Mutations in an antibody Fv modeled against a VbhA antitoxin domain

The target was the antitoxin VbhA domain-containing protein from Actinomycetes.

Target sequence: MAETLDLDKRWPELFAQLDQAQHRAVMQALAASWHEGVQHTREDVENLTDYVRGAIDKDEYRRRAHAAARRGTA

Starting Fv, with the heavy and light chains each numbered sequentially: VH: QVQLVQSGAEVKKPGASVKVSCKAFGYTFTDYVYHWVRQAPGQGLEWVGWIIDSRGLRNYAQKFQGRVTMTRDTSISTAYMELSRLRSDDTAVYYCARWGNADDKEAIWGQGTMVTVSS VL: DIQMTQSPSSVSASVGDRVTIACRASESVGNNLNWYQQRPGKAPQLLIYAASTLESGVPSRFSGSGSGTDFTLTINSLQPEDFATYYCQQDYNLSYTFGGGTKLEIK

The two are predicted to dock like this:
Amino acid sequence: MAETLDLDKRWPELFAQLDQAQHRAVMQALAASWHEGVQHTREDVENLTDYVRGAIDKDEYRRRAHAAARRGTA
Amino acid sequence: QVQLVQSGAEVKKPGASVKVSCKAFGYTFTDYVYHWVRQAPGQGLEWVGWIIDSRGLRNYAQKFQGRVTMTRDTSISTAYMELSRLRSDDTAVYYCARWGNADDKEAIWGQGTMVTVSS
Amino acid sequence: DIQMTQSPSSVSASVGDRVTIACRASESVGNNLNWYQQRPGKAPQLLIYAASTLESGVPSRFSGSGSGTDFTLTINSLQPEDFATYYCQQDYNLSYTFGGGTKLEIK
Repeated sequence: MAETLDLDKRWPELFAQLDQAQHRAVMQALAASWHEGVQHTREDVENLTDYVRGAIDKDEYRRRAHAAARRGTA
Repeated sequence: QVQLVQSGAEVKKPGASVKVSCKAFGYTFTDYVYHWVRQAPGQGLEWVGWIIDSRGLRNYAQKFQGRVTMTRDTSISTAYMELSRLRSDDTAVYYCARWGNADDKEAIWGQGTMVTVSS
Repeated sequence: DIQMTQSPSSVSASVGDRVTIACRASESVGNNLNWYQQRPGKAPQLLIYAASTLESGVPSRFSGSGSGTDFTLTINSLQPEDFATYYCQQDYNLSYTFGGGTKLEIK
């Protein structure tokens, strides 16, 4: 349906604490995954924006991403 | 021992694709982010992209968007990089690297895979 | 992607000299800046992370400084084993771009 990835318009509150470079970096990573067929949930975007803004570290991000993936396969 | 072992050298013609593998030994494959970095003969290091296991999250350098695909198969502890529509300036050694956790910044690098693109 | 510019591209120096290598980011990376040493035919090895923190086992003659967009690597009292190419690399904002490298040749 959508021809462009508009997740920052869908959940603008998740991007509100990002500076311009962080916002673009998050959208670039989401777009790369979207091209590979990933359907991002709000949780996926929240985990990534939390990591990029420094609210969680890399290890915590990875743990959350792994947990979300296991739930998605059940 | 901890190591990354890459697939062997490839010779390709312009317009073809190449898929390089990177198999992990001696540690839990899924605990790490895998990066791909290339180095053309006599040139500097160039980051190609990374892949995280879960959710299929990945990011590619802008110049490779649309030509590179990074995948992984956790059942055999292997990461892959596929580069399509090859050109002669894609001739390089391609490295995979495990970038570490917060407490382990040391990258573990594969031995490199030479990809030669020539007519 | 954040562009990383290194200067000079090469330098020749004598054993015992002090060498300084500059790295400039196109956007602020805070202190998310690493330095790597690459000897000919070898994979790169991390020297400095977080702009100024030496990796374990790295000689104290290496130091890093800077924040934001401007960074330097300094080698005090150059040794013969320091012949290598040096790269800065940013790890901010999900990209991991390298500078173009600085080849250090010992006279």

All structures and binding changes here were computed predictions, not lab measurements.

Round 1. Following heavy Asp53→Ala + heavy Asn101→Ser, the target was predicted to be bound worse than by the starting design. Asp53 in CDR-H2 had only grazed target His66, and Asn101 in CDR-H3 had brushed target Asp59 and Arg62. The variant could not be placed reliably on the target, so the contacts offered no explanation, and neither mutation could be blamed alone.

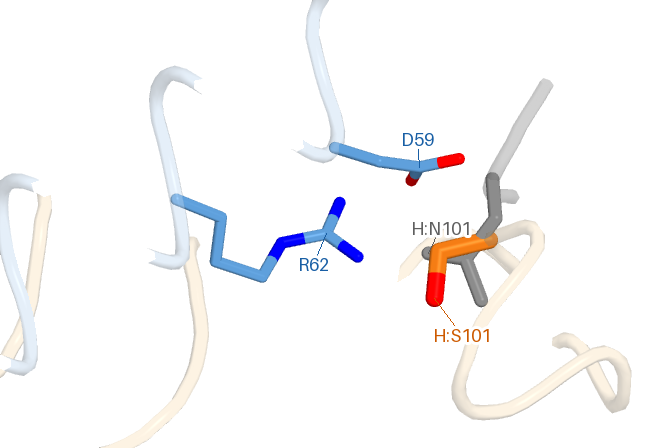
Heavy Asn101→Ser near target Asp59 and Arg62, with the old side chain in gray, the new one in orange and target residues in blue. In every panel, a dashed line is a polar contact in that particular model; the description keeps to bonds found in a majority of the models.

Round 2. For heavy Ala102→Tyr, the computed outcome was no real change in binding. This CDR-H3 position kept its backbone hydrogen bond to target Asp59, and the ring added packing against that residue. A backbone bond needs no particular side chain, which may explain the tolerance. The start remained the working design.

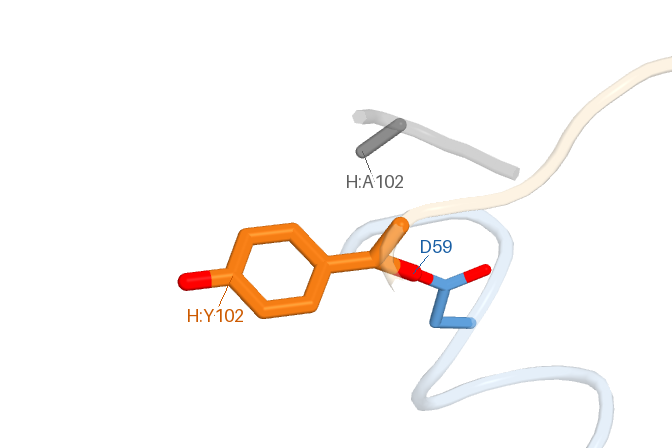
Heavy Ala102→Tyr beside target Asp59.

Round 3. The heavy Gly56→Ala variant was predicted to keep roughly the affinity of the working design. The backbone hydrogen bond from glycine to target Ser33 gave way to faint contact with Ser33 and Val38, while heavy Leu57 settled against target Leu48. Either the bond mattered little or the new packing offset its loss. The mutation was not kept.

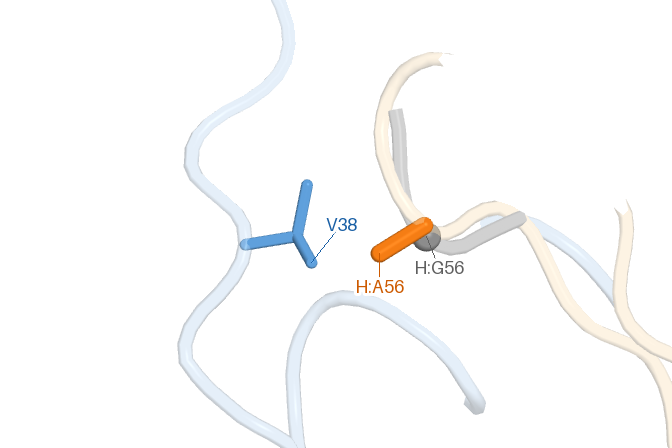
Heavy Gly56→Ala beside target Val38.

Round 4. Modeling suggested that heavy Ala102→Arg + light Leu94→Trp greatly loosened binding, and no dependable pose emerged. Leu94 in CDR-L3 had rested on a hydrophobic patch of target Leu48, Tyr51 and Val52, while heavy Ala102 had bonded to target Asp59. Tryptophan may have been too bulky for the patch, but its effect could not be separated from the arginine's.

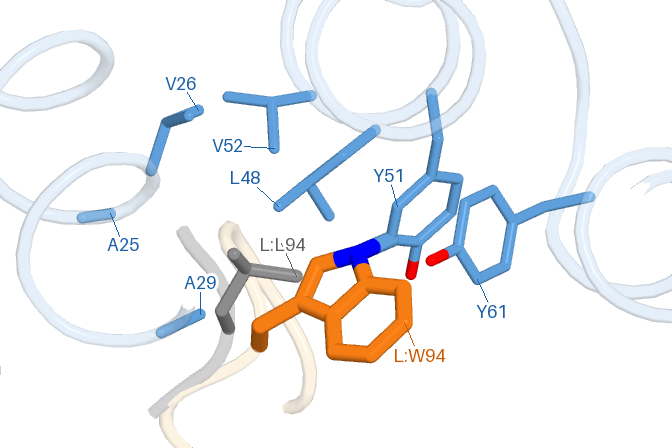
Light Leu94→Trp among target residues including Leu48, Tyr51 and Val52.

Round 5. After heavy Ser54→Pro, the target was expected to be bound about as well as before. Serine had hydrogen-bonded to the backbone of target Ala65 and touched His66. Proline lacks the hydroxyl but laid its ring against target Ala65, His66 and Ala69, apparently an even trade. Serine stayed in the working design.

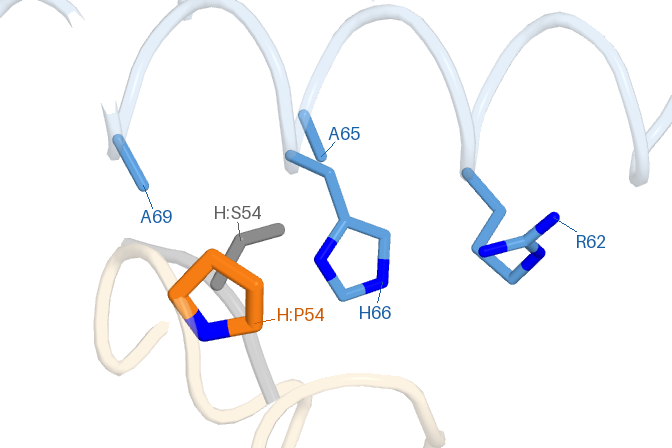
Heavy Ser54→Pro with target Arg62, Ala65, His66 and Ala69.

Round 6. The predicted outcome of heavy Asp53→Ala + heavy Ala102→Gly was a loss of binding. Before, Asp53 had skimmed target His66 and the Ala102 backbone had bonded to target Asp59; afterward, the pose was too uncertain to read. Glycine might have made CDR-H3 floppier, though the pair did not isolate that effect.

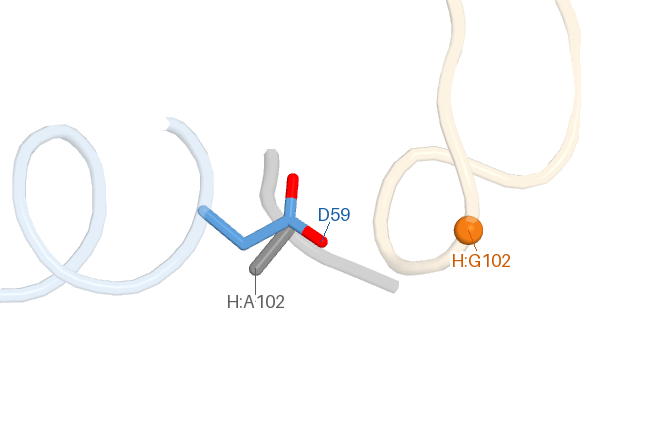
Heavy Ala102→Gly near target Asp59, with the old binder superimposed on the new pose.

Round 7. The light Asn93→Tyr variant was predicted to gain affinity and became the working design. Asparagine had lain against target Gln22 and Ala25. Tyrosine instead made a backbone hydrogen bond to target Tyr51, bonded to the backbone of Val52 and packed against that valine. Elsewhere, heavy Asp103 gained a salt bridge to target Arg62, while light Tyr92 lost its bond to target Gln22. Anchoring CDR-L3 at target Tyr51 and Val52 probably supplied the benefit.

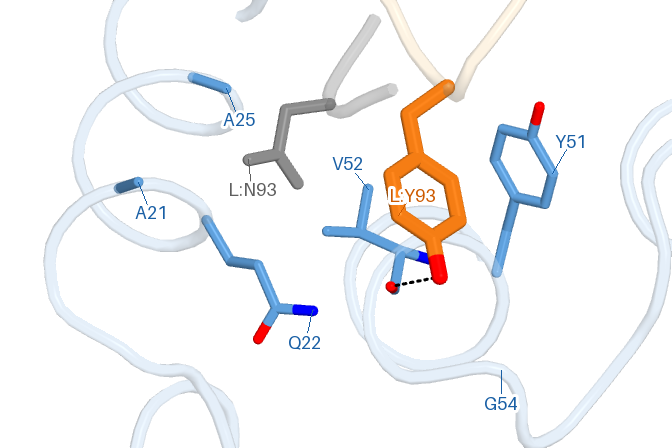
Light Asn93→Tyr with target Gln22, Ala25, Tyr51 and Val52.

Round 8. The modeled complex suggested that heavy Ile52→Leu + heavy Ala102→Val loosened binding relative to the new working design. Ile52 had spanned target Tyr61, Arg62, Ala65 and His66, whereas leucine reached only Tyr61. Val102 preserved the contacts with target Asp59, but heavy Asp103 lost its salt bridges to target Arg62 and Arg63. Isoleucine's branching may have fitted this helix better, although valine could also have disturbed CDR-H3.

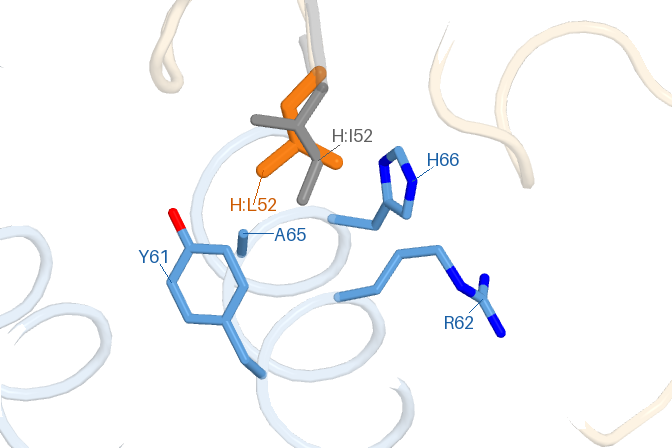
Heavy Ile52→Leu with target Tyr61, Arg62, Ala65 and His66.

Round 9. Following heavy Val33→Thr + heavy Asn59→Asp, the target was predicted to be bound less well. Valine in CDR-H1 had packed against target Arg62, which the more polar threonine hardly reached. Asp59 on the heavy chain still touched target Ala29 but lacked the hydrogen bond to Gln28, perhaps because a carboxylate cannot donate one as an amide does. Either change could have been responsible.

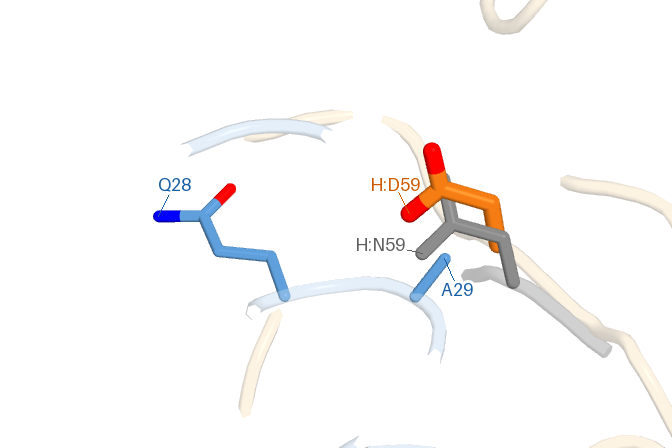
Heavy Asn59→Asp beside target Gln28 and Ala29.

Round 10. For heavy Arg55→Trp + light Asp91→Tyr, the computed outcome was a large loss of binding, with no trustworthy pose. Arg55 had formed a salt bridge with target Asp44 and bonded to the backbone of Ala68, while light Asp91 had paired with target Lys58. Replacing these complementary charges with bulky neutral rings was the likely problem, though each mutation's share was unknown.

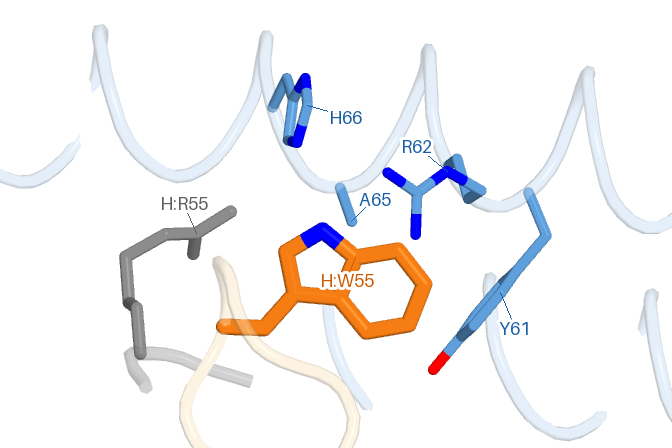
Heavy Arg55→Trp with target Tyr61, Arg62, Ala65 and His66, the old binder overlaid on the new pose.

Round 11. The heavy Asp53→Val + heavy Leu57→Ile variant was expected to lose affinity. Asp53 had touched target Ala69, whereas valine found no lasting partner. Leu57 had nestled against target Ala29, Leu30 and Leu48, but isoleucine lay against target Asp44, plausibly a poorer neighbor for a hydrocarbon side chain. Heavy Asp31 and Ile52 also lost contacts with target Arg62.

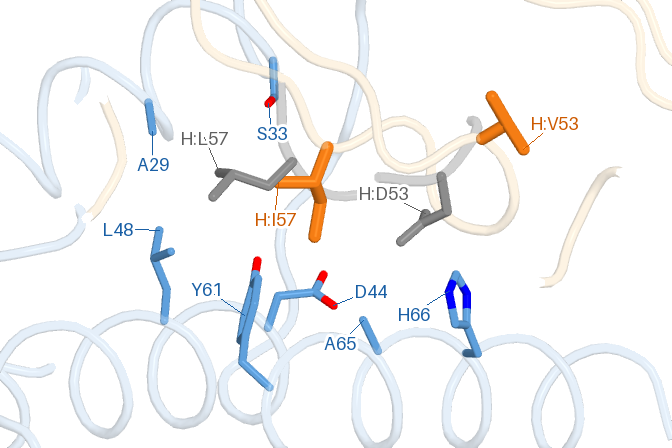
Heavy Leu57→Ile + heavy Asp53→Val with target residues including Ala29, Asp44, Leu48 and His66.

Round 12. The modeled complex indicated that light Tyr93→Ile loosened binding. Isoleucine sat against target Gln22 and Ala25, as the starting asparagine had, and gave up the hydrogen bonds to target Tyr51 and Val52. Hydrophobic bulk alone seemed insufficient here without that anchorage.

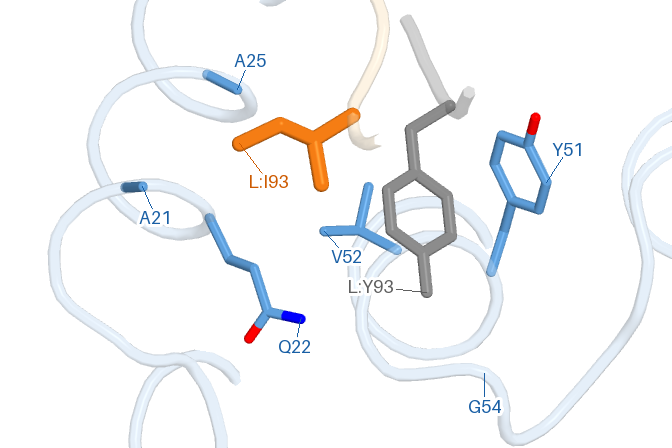
Light Tyr93→Ile with target Gln22, Ala25, Tyr51 and Val52.

Round 13. Following heavy Asp53→Ala + heavy Leu57→Met, the target was predicted to be bound far better, and both mutations entered the working design. Alanine gave up the contact with target Ala69. Methionine, long and flexible, left target Ala29, Leu30 and Leu48 to pack against His40 in a target loop. Other contacts were lost, including heavy Ile52 against target Arg62, so the contacts did not readily explain so large a gain. Since Ala53 had also appeared in the losing pairs of rounds 1 and 6, methionine was a tempting explanation, but neither mutation was tested alone.

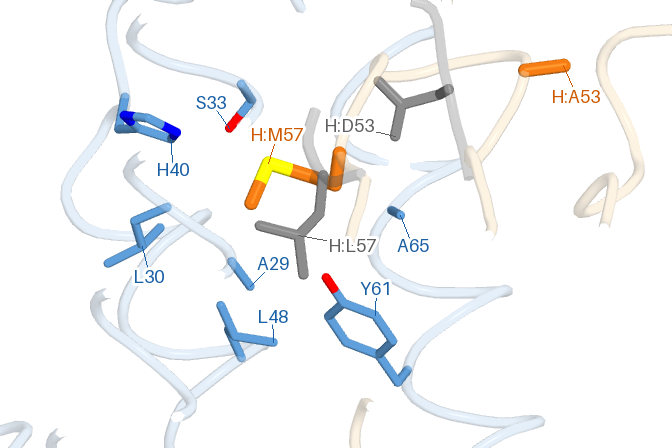
Heavy Leu57→Met + heavy Asp53→Ala with target residues including Ala29, Leu30, His40 and Leu48.

Round 14. The predicted outcome of heavy Arg55→Lys was a large loss of binding. Lysine retained the salt bridge to target Asp44 and added packing on Ala69, while heavy Asn101 slipped off target Arg62 and light Leu94 off target Ala25. These modest shifts hardly accounted for the drop. Positive charge was evidently not enough, and arginine's longer reach or flat guanidinium group may have mattered.

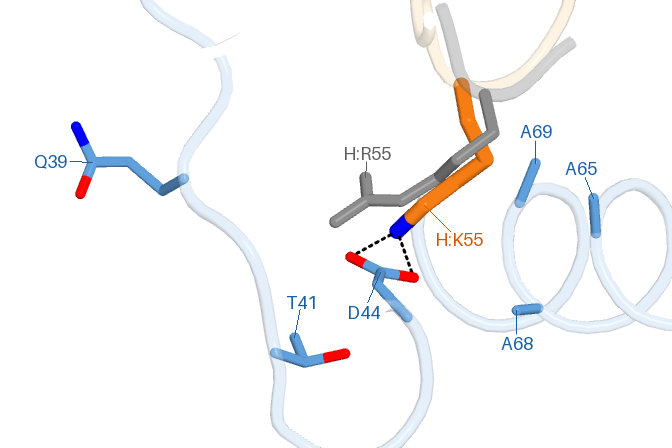
Heavy Arg55→Lys with target residues including Gln39, Asp44 and Ala69.

Round 15. The light Tyr93→Ala variant was computed to lose affinity. Alanine preserved the backbone hydrogen bond to target Tyr51 but lost the packing on Val52 and the bond to Gln22 that tyrosine made in this working design. The backbone bond apparently needed support from a side chain able to reach target Val52.

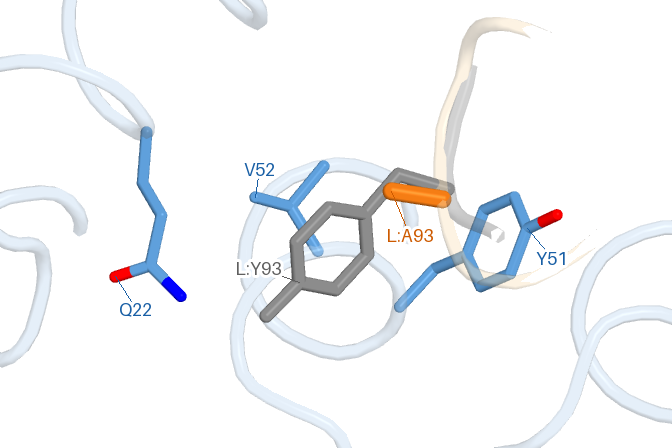
Light Tyr93→Ala with target Gln22, Tyr51 and Val52.

Round 16. The modeled complex suggested that heavy Trp99→Glu tightened binding, and the mutation was carried forward. Tryptophan had made no consistent target contact, whereas glutamate formed a salt bridge with target Arg62, which heavy Asn101 and Asp103 released. Heavy Lys105 paired with target Asp59 as heavy Ala102 lost its backbone bond there. CDR-H3 seemed to have found a better match to the charges on this helix.

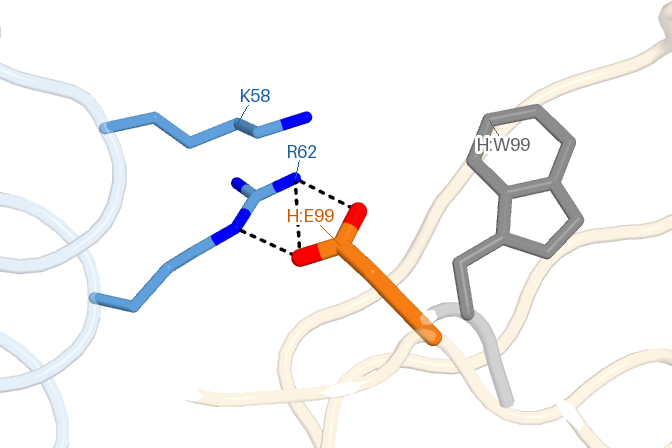
Heavy Trp99→Glu with target Lys58 and Arg62.

Round 17. After heavy Val33→Glu + heavy Ser54→Pro, the target was expected to be bound far worse. Glu33 replaced packing on target Arg62 with a salt bridge. Pro54 lay against target Ala65 and His66, but the hydrogen bonds to His66 from heavy Ser54, Thr30 and Asp31 all vanished. Proline had been tolerated in round 5, so crowding another acid around target Arg62 was a plausible cause. The background had changed since then, however, and proline could not be cleared.

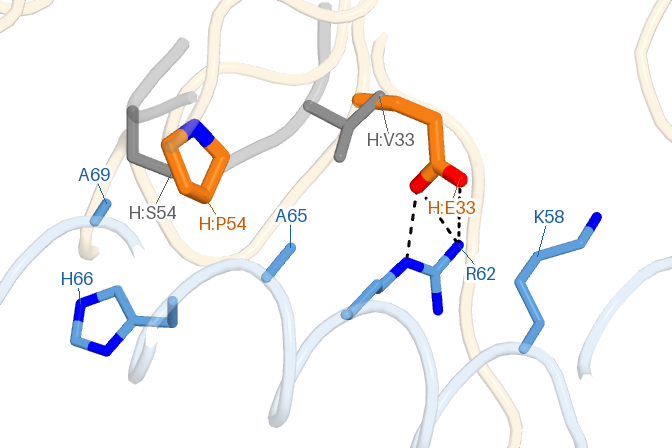
Heavy Ser54→Pro + heavy Val33→Glu with target Lys58, Arg62, Ala65, His66 and Ala69.

Round 18. For light Tyr93→Asn, the predicted outcome was no real change in binding. Unlike in the starting design, asparagine now made the backbone hydrogen bond to target Tyr51 and packed on Val52, though it lacked tyrosine's packing on Tyr51 and Gly54. Heavy Glu99 also gained a salt bridge to target Lys58. Holding the anchorage seemed to matter more than having a ring. Tyrosine was retained.

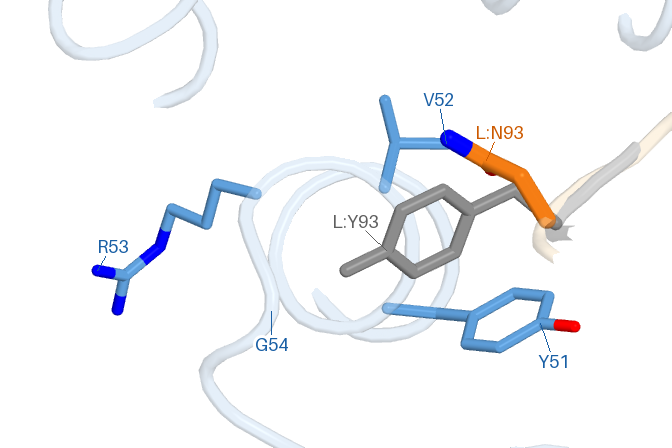
Light Tyr93→Asn with target Tyr51, Val52, Arg53 and Gly54.

The best design overall was the one from round 16, predicted to bind far better than the start, with a confidently modeled interface. It carried heavy Asp53→Ala + heavy Leu57→Met + heavy Trp99→Glu + light Asn93→Tyr.

Final sequence: VH: QVQLVQSGAEVKKPGASVKVSCKAFGYTFTDYVYHWVRQAPGQGLEWVGWIIASRGMRNYAQKFQGRVTMTRDTSISTAYMELSRLRSDDTAVYYCAREGNADDKEAIWGQGTMVTVSS VL: DIQMTQSPSSVSASVGDRVTIACRASESVGNNLNWYQQRPGKAPQLLIYAASTLESGVPSRFSGSGSGTDFTLTINSLQPEDFATYYCQQDYYLSYTFGGGTKLEIK

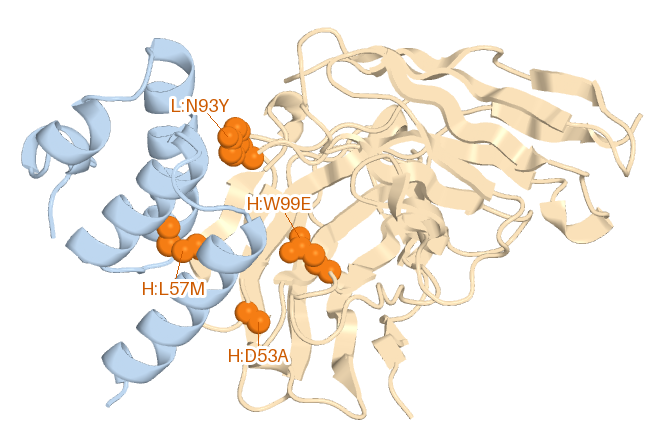
The whole final complex, with the target in pale blue, the binder in pale orange and side chains that differ from the start as orange spheres.

Against this target, the predictions favored well-placed complementary charges. Heavy position 55 called for arginine opposite target Asp44, and heavy 99 did better with glutamate facing target Arg62. Light Asp91 and heavy Lys105 completed the pattern at target Lys58 and Asp59, respectively.

They also favored close packing around those charges: heavy Val33 and Ile52 along the target helix bearing Arg62, light Leu94 on target Leu48, Tyr51 and Val52, and heavy Met57 at target His40, in combination with heavy Ala53. Light position 93 did best when it both bonded to target Tyr51 and packed on Val52, which tyrosine did consistently and asparagine only in the last background. Heavy Thr30, Asp31 and Ser54 supplied hydrogen bonds to target His66.

The clearest things to avoid were lysine at heavy 55 and isoleucine or alanine at light 93. Paired mutations also argued, less directly, against large aromatics at heavy 55, light 91 and light 94, and against polar replacements for heavy Val33. Conservative swaps were not reliably safe, and a new salt bridge did not guarantee better predicted binding when hydrogen bonds were lost nearby.